# Shaping a minibinder against Thermobifida Cmr5

The target is Cmr5 from Thermobifida, a protein associated with the type III-B CRISPR RAMP module, and the sequence used may be just one domain of it.

Target sequence: MAERVDQQMAAQAEKVIGPLVTDPQLAQRIRTRMRQFPMRLRSSGLVAAFAFAESKSGSADPLEQAYSRLCKAIIEHAAKRKLLPGLTPQSTPREFLDVLTKADLPTHSRLSAEIDLLAGWLSRIAEARYGKLAAAATEHANQENPGESADSDTGEERE

The binding site is a largely helical surface on which small and hydrophobic side chains lie among charged ones. The binder has 64 residues and meets this surface with three helices and a loop.

Starting design: SDDEEFDREWAELLAQLDDEDFRVLAKVALEFVEAAKKNGTFDERALFRAVKRRIREDRRRRRR

Here is the predicted structure of the unmutated complex.
């Protein structure tokens, strides 16, 4: 029961990321955006970060779709957790922003904290998906040259 | 850098906002989203400047 919110956030992050990550290059581009979003939240706040994401959302390509899914996930989370009165999981981005204009500062702070956690899950899931695809590409190359891993004497990788 | 200063300026602004100021921020953000959907451009620095201006105007009106 206590883990239910974390399970919900992880599932929502998978819904945003999973269907769109089809190759290593796209995975890397999605990872970059999902790492940038929490930075935007911290620097310019939820309203401006959400507006940025919504301005980039659409259906034309996977990156636009990622932002569209991100905005939808934010709205769904806020509605399910009852963080903003008057929201449903089907509320539009315009309706979300309209409701935000009526929220007091403590409500805004609680919402922002939960969305920061969700953004963390998005970043972790995007990183994991990229890592899996990158590892698969390396494994394919290494089947032709198995000796390249011999220089990993300090562990799996050195910084 | 210019981006780190910009981020700091945003943070300083947000720390000063009351409930009505956040209403204005949300309204301006909606305007910028609508404009971006038409022309494909979302200028974060222009948003910041517009938010500051509109909050100052709104605060003046509230003091009447």

At the outset, the binder's second helix lies across target residues V47, A51, L97, T101 and L105, while its first helix rests on S43, S44 and A48. Each variant makes one swap in the incumbent, the best design so far. All structures and outcomes here are a model's predictions, plausible but untested by experiment.

## 1. K27R

Binder K27, in the second helix, only grazes target T101. The predicted effect of K27R on binding is favorable, and the variant becomes the incumbent. Arginine packs against T101, probably because its longer reach and broad guanidinium group offer more surface while keeping the positive charge.

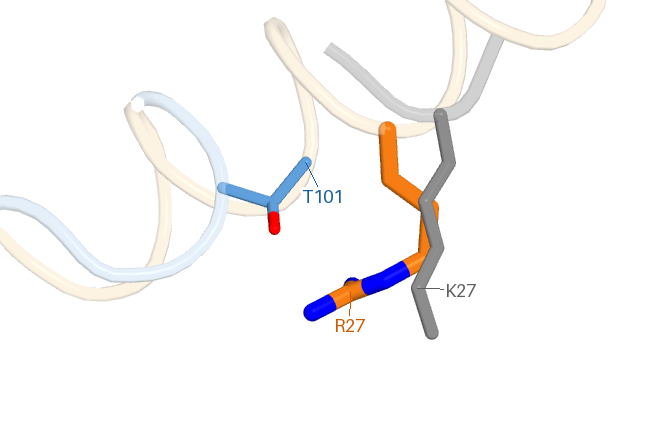
K27R beside target T101, with the old side chain in gray, the new one in orange and target residues in blue. Dashes in these pictures mark polar contacts in a single prediction; only those that persist from model to model count as bonds in the text.

## 2. E34M

Farther along the same helix, binder E34 forms a salt bridge with target R94. With E34M applied, binding is presumably maintained, and the incumbent stays. Methionine packs on R94, while binder R23 and K37 gain hydrogen bonds to target K102 and S57, respectively. These gains may offset the lost charge pair.

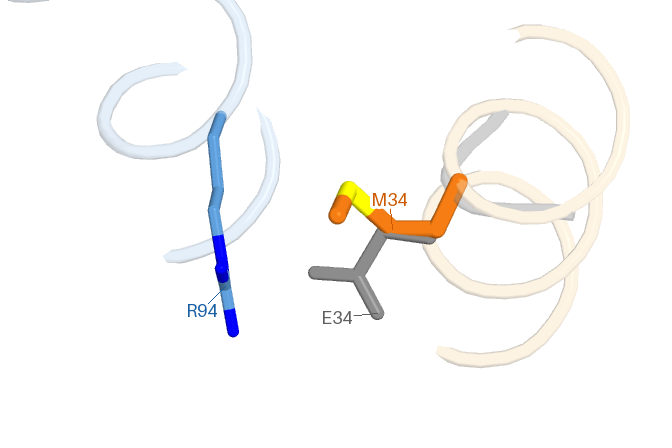
E34M with target R94.

## 3. V33Y

Binder V33, also in the second helix, sits against target A51, E54 and L97. With V33Y in place, predicted binding is far weaker than for the incumbent, so valine stays. The variant has no reliable bound arrangement, leaving no new contacts to interpret. A space suited to valine may simply be too small for an aromatic ring.

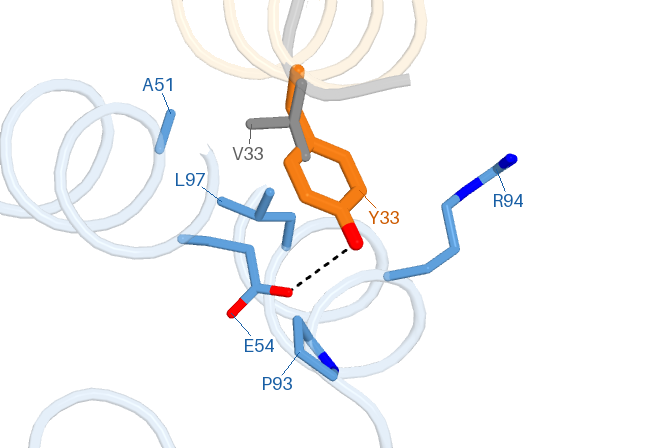
V33Y among target A51, E54, P93, R94 and L97.

## 4. F42M

From the loop after the second helix, binder F42 lies against target A51, F52 and S55. Relative to the incumbent, F42M seems to strongly disfavor complex formation and is discarded. Methionine makes no lasting target contact, although binder F32 now touches A51. A flexible chain is probably a poor substitute for a flat ring beside target F52.

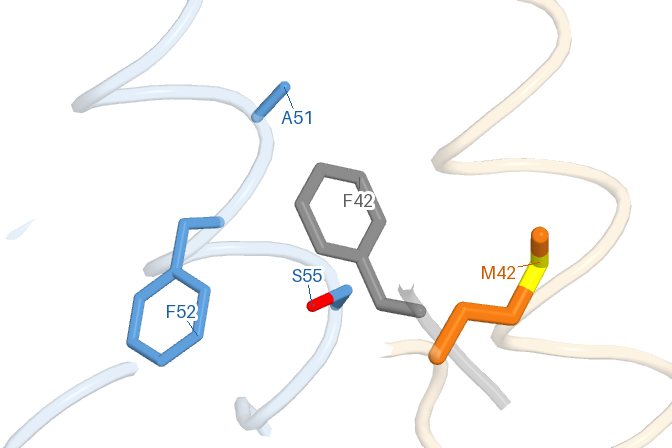
F42M with target A51, F52 and S55.

## 5. R23N

Early in the second helix, binder R23 packs on target T101 and K102 and hydrogen-bonds to the A103 backbone. For R23N the computed verdict is unfavorable, and arginine is retained. Asparagine keeps both packing contacts but bonds to the T101 backbone instead. Lost reach or charge may matter, though such similar contacts do not settle the cause.

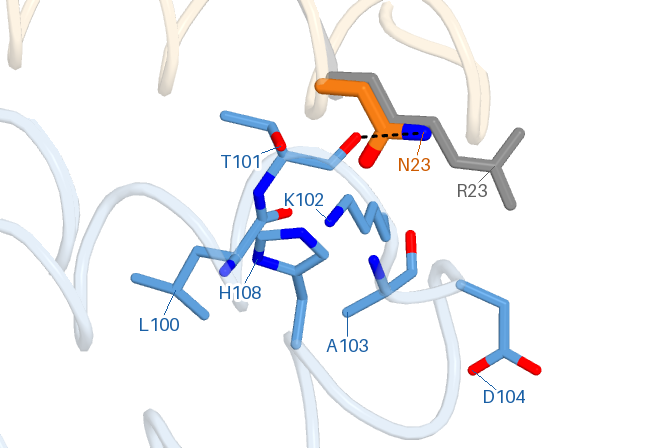
R23N beside target residues L100 to D104 and H108.

## 6. L30M

Midway along the second helix, binder L30 touches target R94 and L97. When L30M modifies the binder, its predicted affinity falls sharply, and the swap is dropped. Methionine keeps L97 but loses R94, and binder V33 and R23 also shed contacts. The position appears to need a compact, branched shape as well as hydrophobicity.

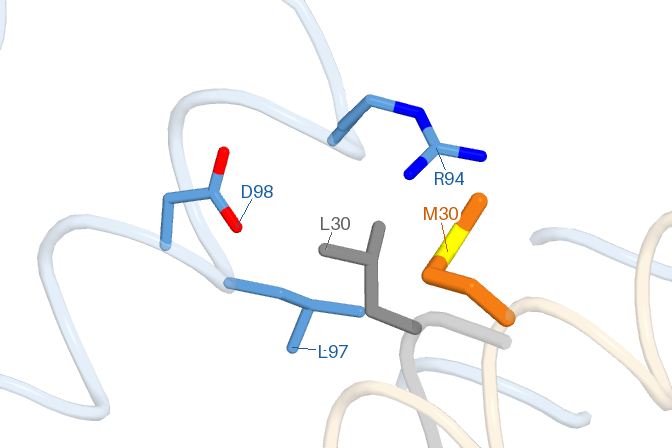
L30M with target R94, L97 and D98.

## 7. L25Y

Binder L25, in the second helix, contacts only target V47. The modelled effect of L25Y on binding is favorable, making this variant the incumbent. Tyrosine packs on V47 and A48 and hydrogen-bonds to the backbone of target S44 and A48, while binder A26 gains contact with V47. A ring with a polar tip likely suits these small residues and their accessible backbone, outweighing the contacts lost by binder D19 and R23.

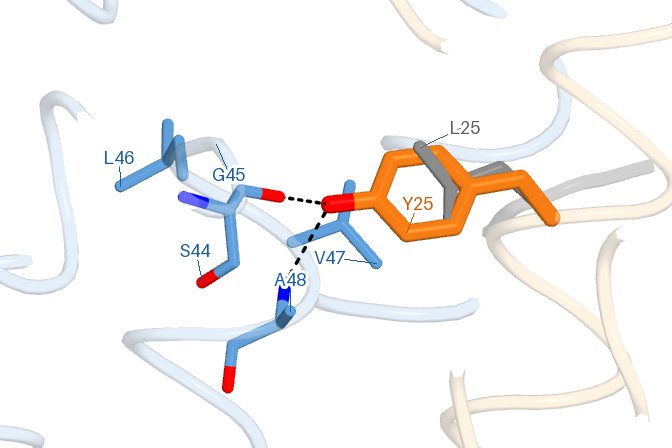
L25Y beside target residues S44 to A48.

## 8. D43S

Binder D43, in the loop, has no consistent contact with the target. With D43S applied, binding is presumably enhanced, and the swap is carried forward. Serine hydrogen-bonds to the backbone of target E159, the last residue of the chain. Target R158 also gains packing from binder D3 and F6 and a salt bridge from D7. Removing a negative charge near E159 may let the target's tail settle against the binder.

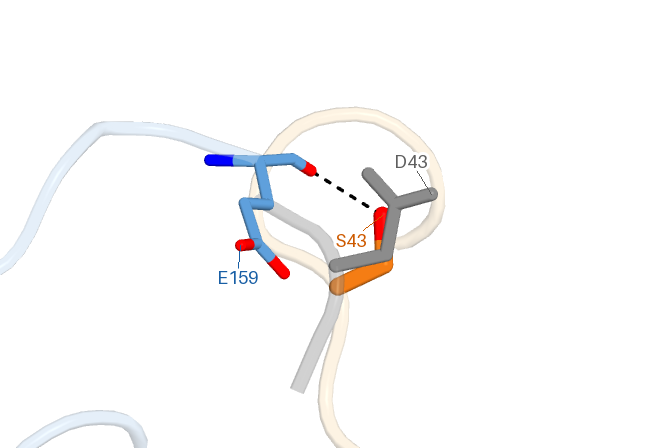
D43S with target E159.

## 9. S43I

The next swap replaces the new binder S43, which bonds to the backbone of target E159. With S43I in place, predicted binding is about the same as for the incumbent, so serine remains. Isoleucine packs on E159 without the hydrogen bond. This suggests that the earlier gain owes more to removing aspartate than to serine's hydroxyl.

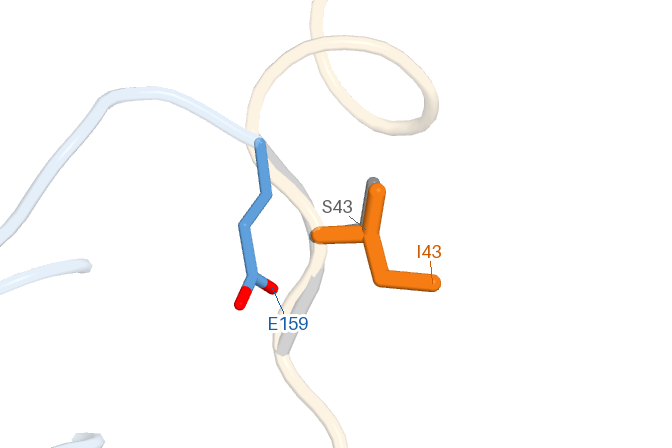
S43I with target E159.

## 10. F6T

In the first helix, binder F6 packs against target R158. Relative to the incumbent, F6T seems to disfavor complex formation and is not kept. Threonine has no stable target contact. Binder S43 loses its bond to E159, and binder E44 loses packing on R40 and F52 while gaining a bond to target S44. The aromatic face, a good partner for arginine, may help position the tail.

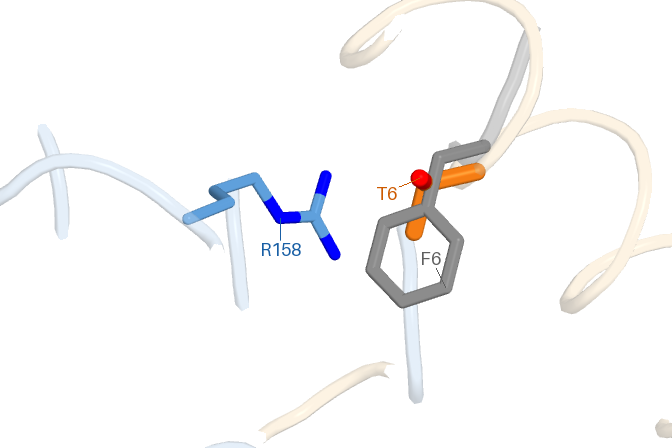
F6T with target R158.

## 11. A26M

Binder A26, in the second helix, nestles against target V47, L100 and T101. For A26M the computed verdict is strongly unfavorable, and alanine stays. Methionine touches V47 and T101 but not L100. Binder W10 loses target A48, and D19 loses both its packing on D104 and its bond to L105. The added bulk probably pushes the helix out of a close fit.

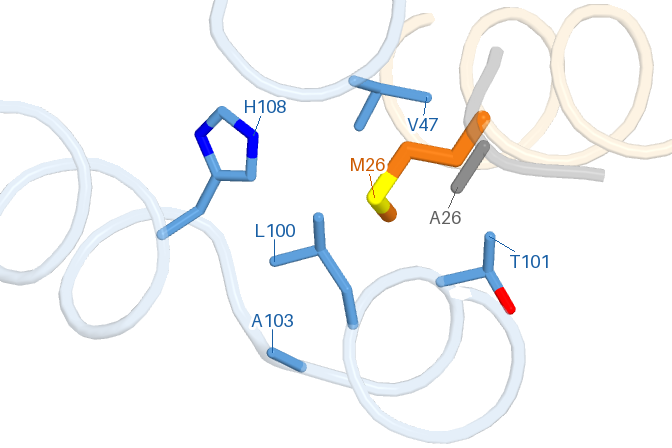
A26M among target V47, L100, T101, A103 and H108.

## 12. L30I

Binder L30, still packed on target R94 and L97, is swapped for its isomer. When L30I modifies the binder, its predicted affinity holds steady, and the incumbent is unchanged. Isoleucine keeps both contacts, supporting the idea that a branched side chain fits here. Binder V33 loses L97, as it does with L30M, so that loss alone is unlikely to explain methionine's result.

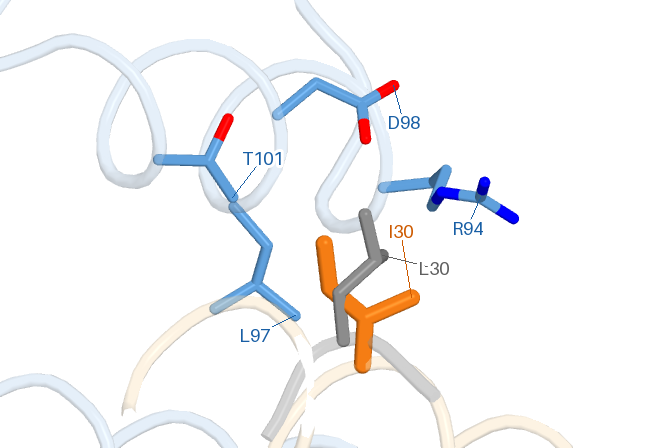
L30I with target R94, L97, D98 and T101.

## 13. F6L

Binder F6, resting on target R158, is now replaced with leucine. The predicted effect of F6L on binding is unfavorable, so phenylalanine stays. Leucine fails to hold R158, and binder E44 and R45 lose packing on target R40 and E159, respectively. Since neither threonine nor leucine substitutes, the ring itself appears to matter.

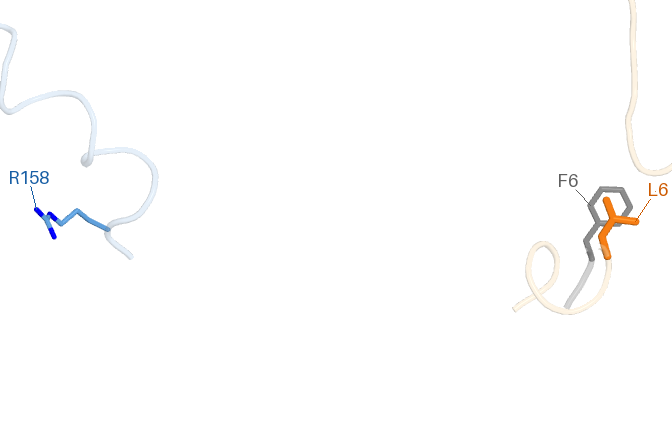
F6L with target R158.

## 14. F42Y

This swap adds a hydroxyl to binder F42, which touches target A51, F52 and S55. With F42Y applied, binding is presumably maintained, and the incumbent stands. Tyrosine preserves all three contacts, though binder D7 loses a hydrogen bond to target S43. Taken with F42M, this points to the aromatic ring as the useful feature.

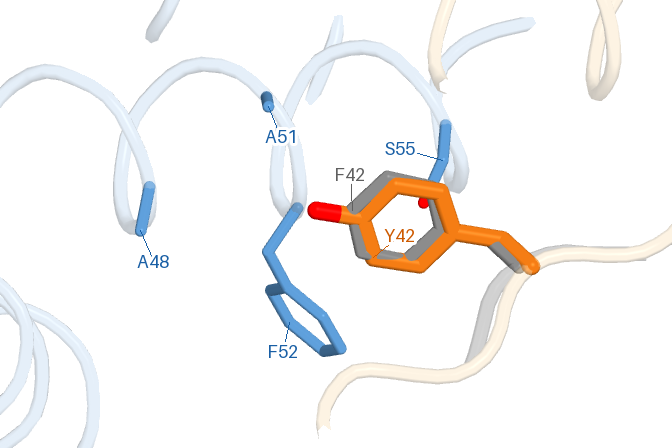
F42Y with target A48, A51, F52 and S55.

## 15. E44H

In the third helix, binder E44 forms salt bridges with target R40 and R158, packs on both and on F52, and shares a backbone hydrogen bond with E159. With E44H in place, predicted binding is far weaker than for the incumbent, and the swap is rejected. Histidine keeps only the packing on R40 and F52, and binder D3 and F6 lose R158. A negative charge is probably needed to gather the two arginines.

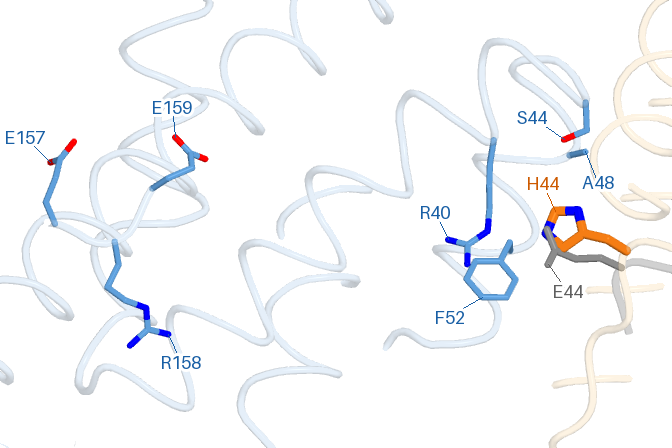
E44H near target R40, F52 and tail residues E157 to E159.

## 16. E44Q

Binder E44, bridging target R40 and R158, is exchanged for its neutral amide counterpart. Relative to the incumbent, E44Q seems to disfavor complex formation, so glutamate stays. Glutamine touches only F52, and binder F6 again loses R158. Because the shape is nearly unchanged, charge is the likely cause. The penalty is milder than for histidine, whose ring may also fit poorly.

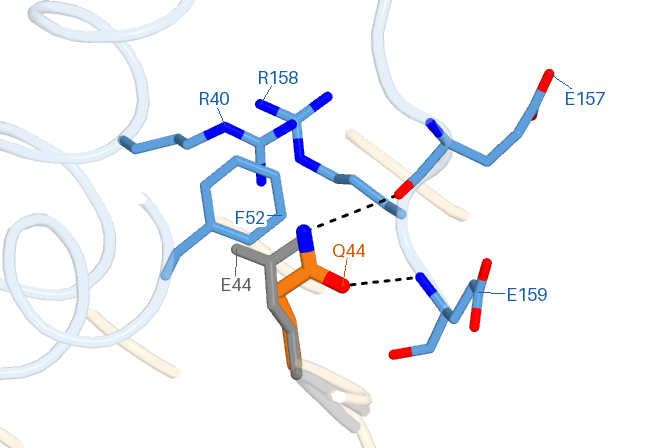
E44Q with target R40, F52, E157, R158 and E159.

## The resulting design

The best design overall is variant 8, which carries K27R, L25Y and D43S.

Final design: SDDEEFDREWAELLAQLDDEDFRVYARVALEFVEAAKKNGTFSERALFRAVKRRIREDRRRRRR

Its predicted binding is far better than that of the starting design, and its interface is modelled with confidence. R27 is not among its contacting residues, however, so the reason for that first gain remains uncertain.

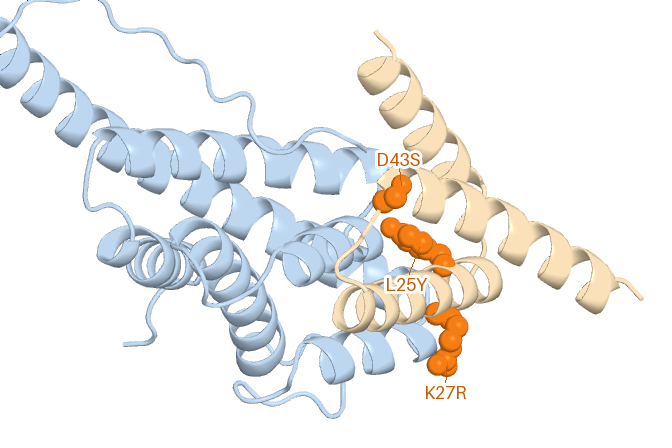
The final complex, with the target in pale blue, the binder in pale orange and the side chains that differ from the start as orange spheres.

## What this target wants from a binder

The predictions favor a closely fitted second helix. On the binder, that means small alanine at 26, branched leucine or isoleucine at 30, and compact valine at 33, together covering target V47, A51, L97 and L100. Tyrosine at 25 adds packing and backbone hydrogen bonds around target S44 and A48. Arginine is preferred at 23 and 27, while 34 accepts either glutamate or methionine.

Around target F52 and the tail, the predictions favor an aromatic ring at binder position 42, phenylalanine at 6 against R158, an uncharged residue at 43, and glutamate at 44 between R40 and R158. They argue against added bulk at 26 or 33, methionine at 30 or 42, loss of the ring at 6, aspartate at 43, and loss of the negative charge at 44.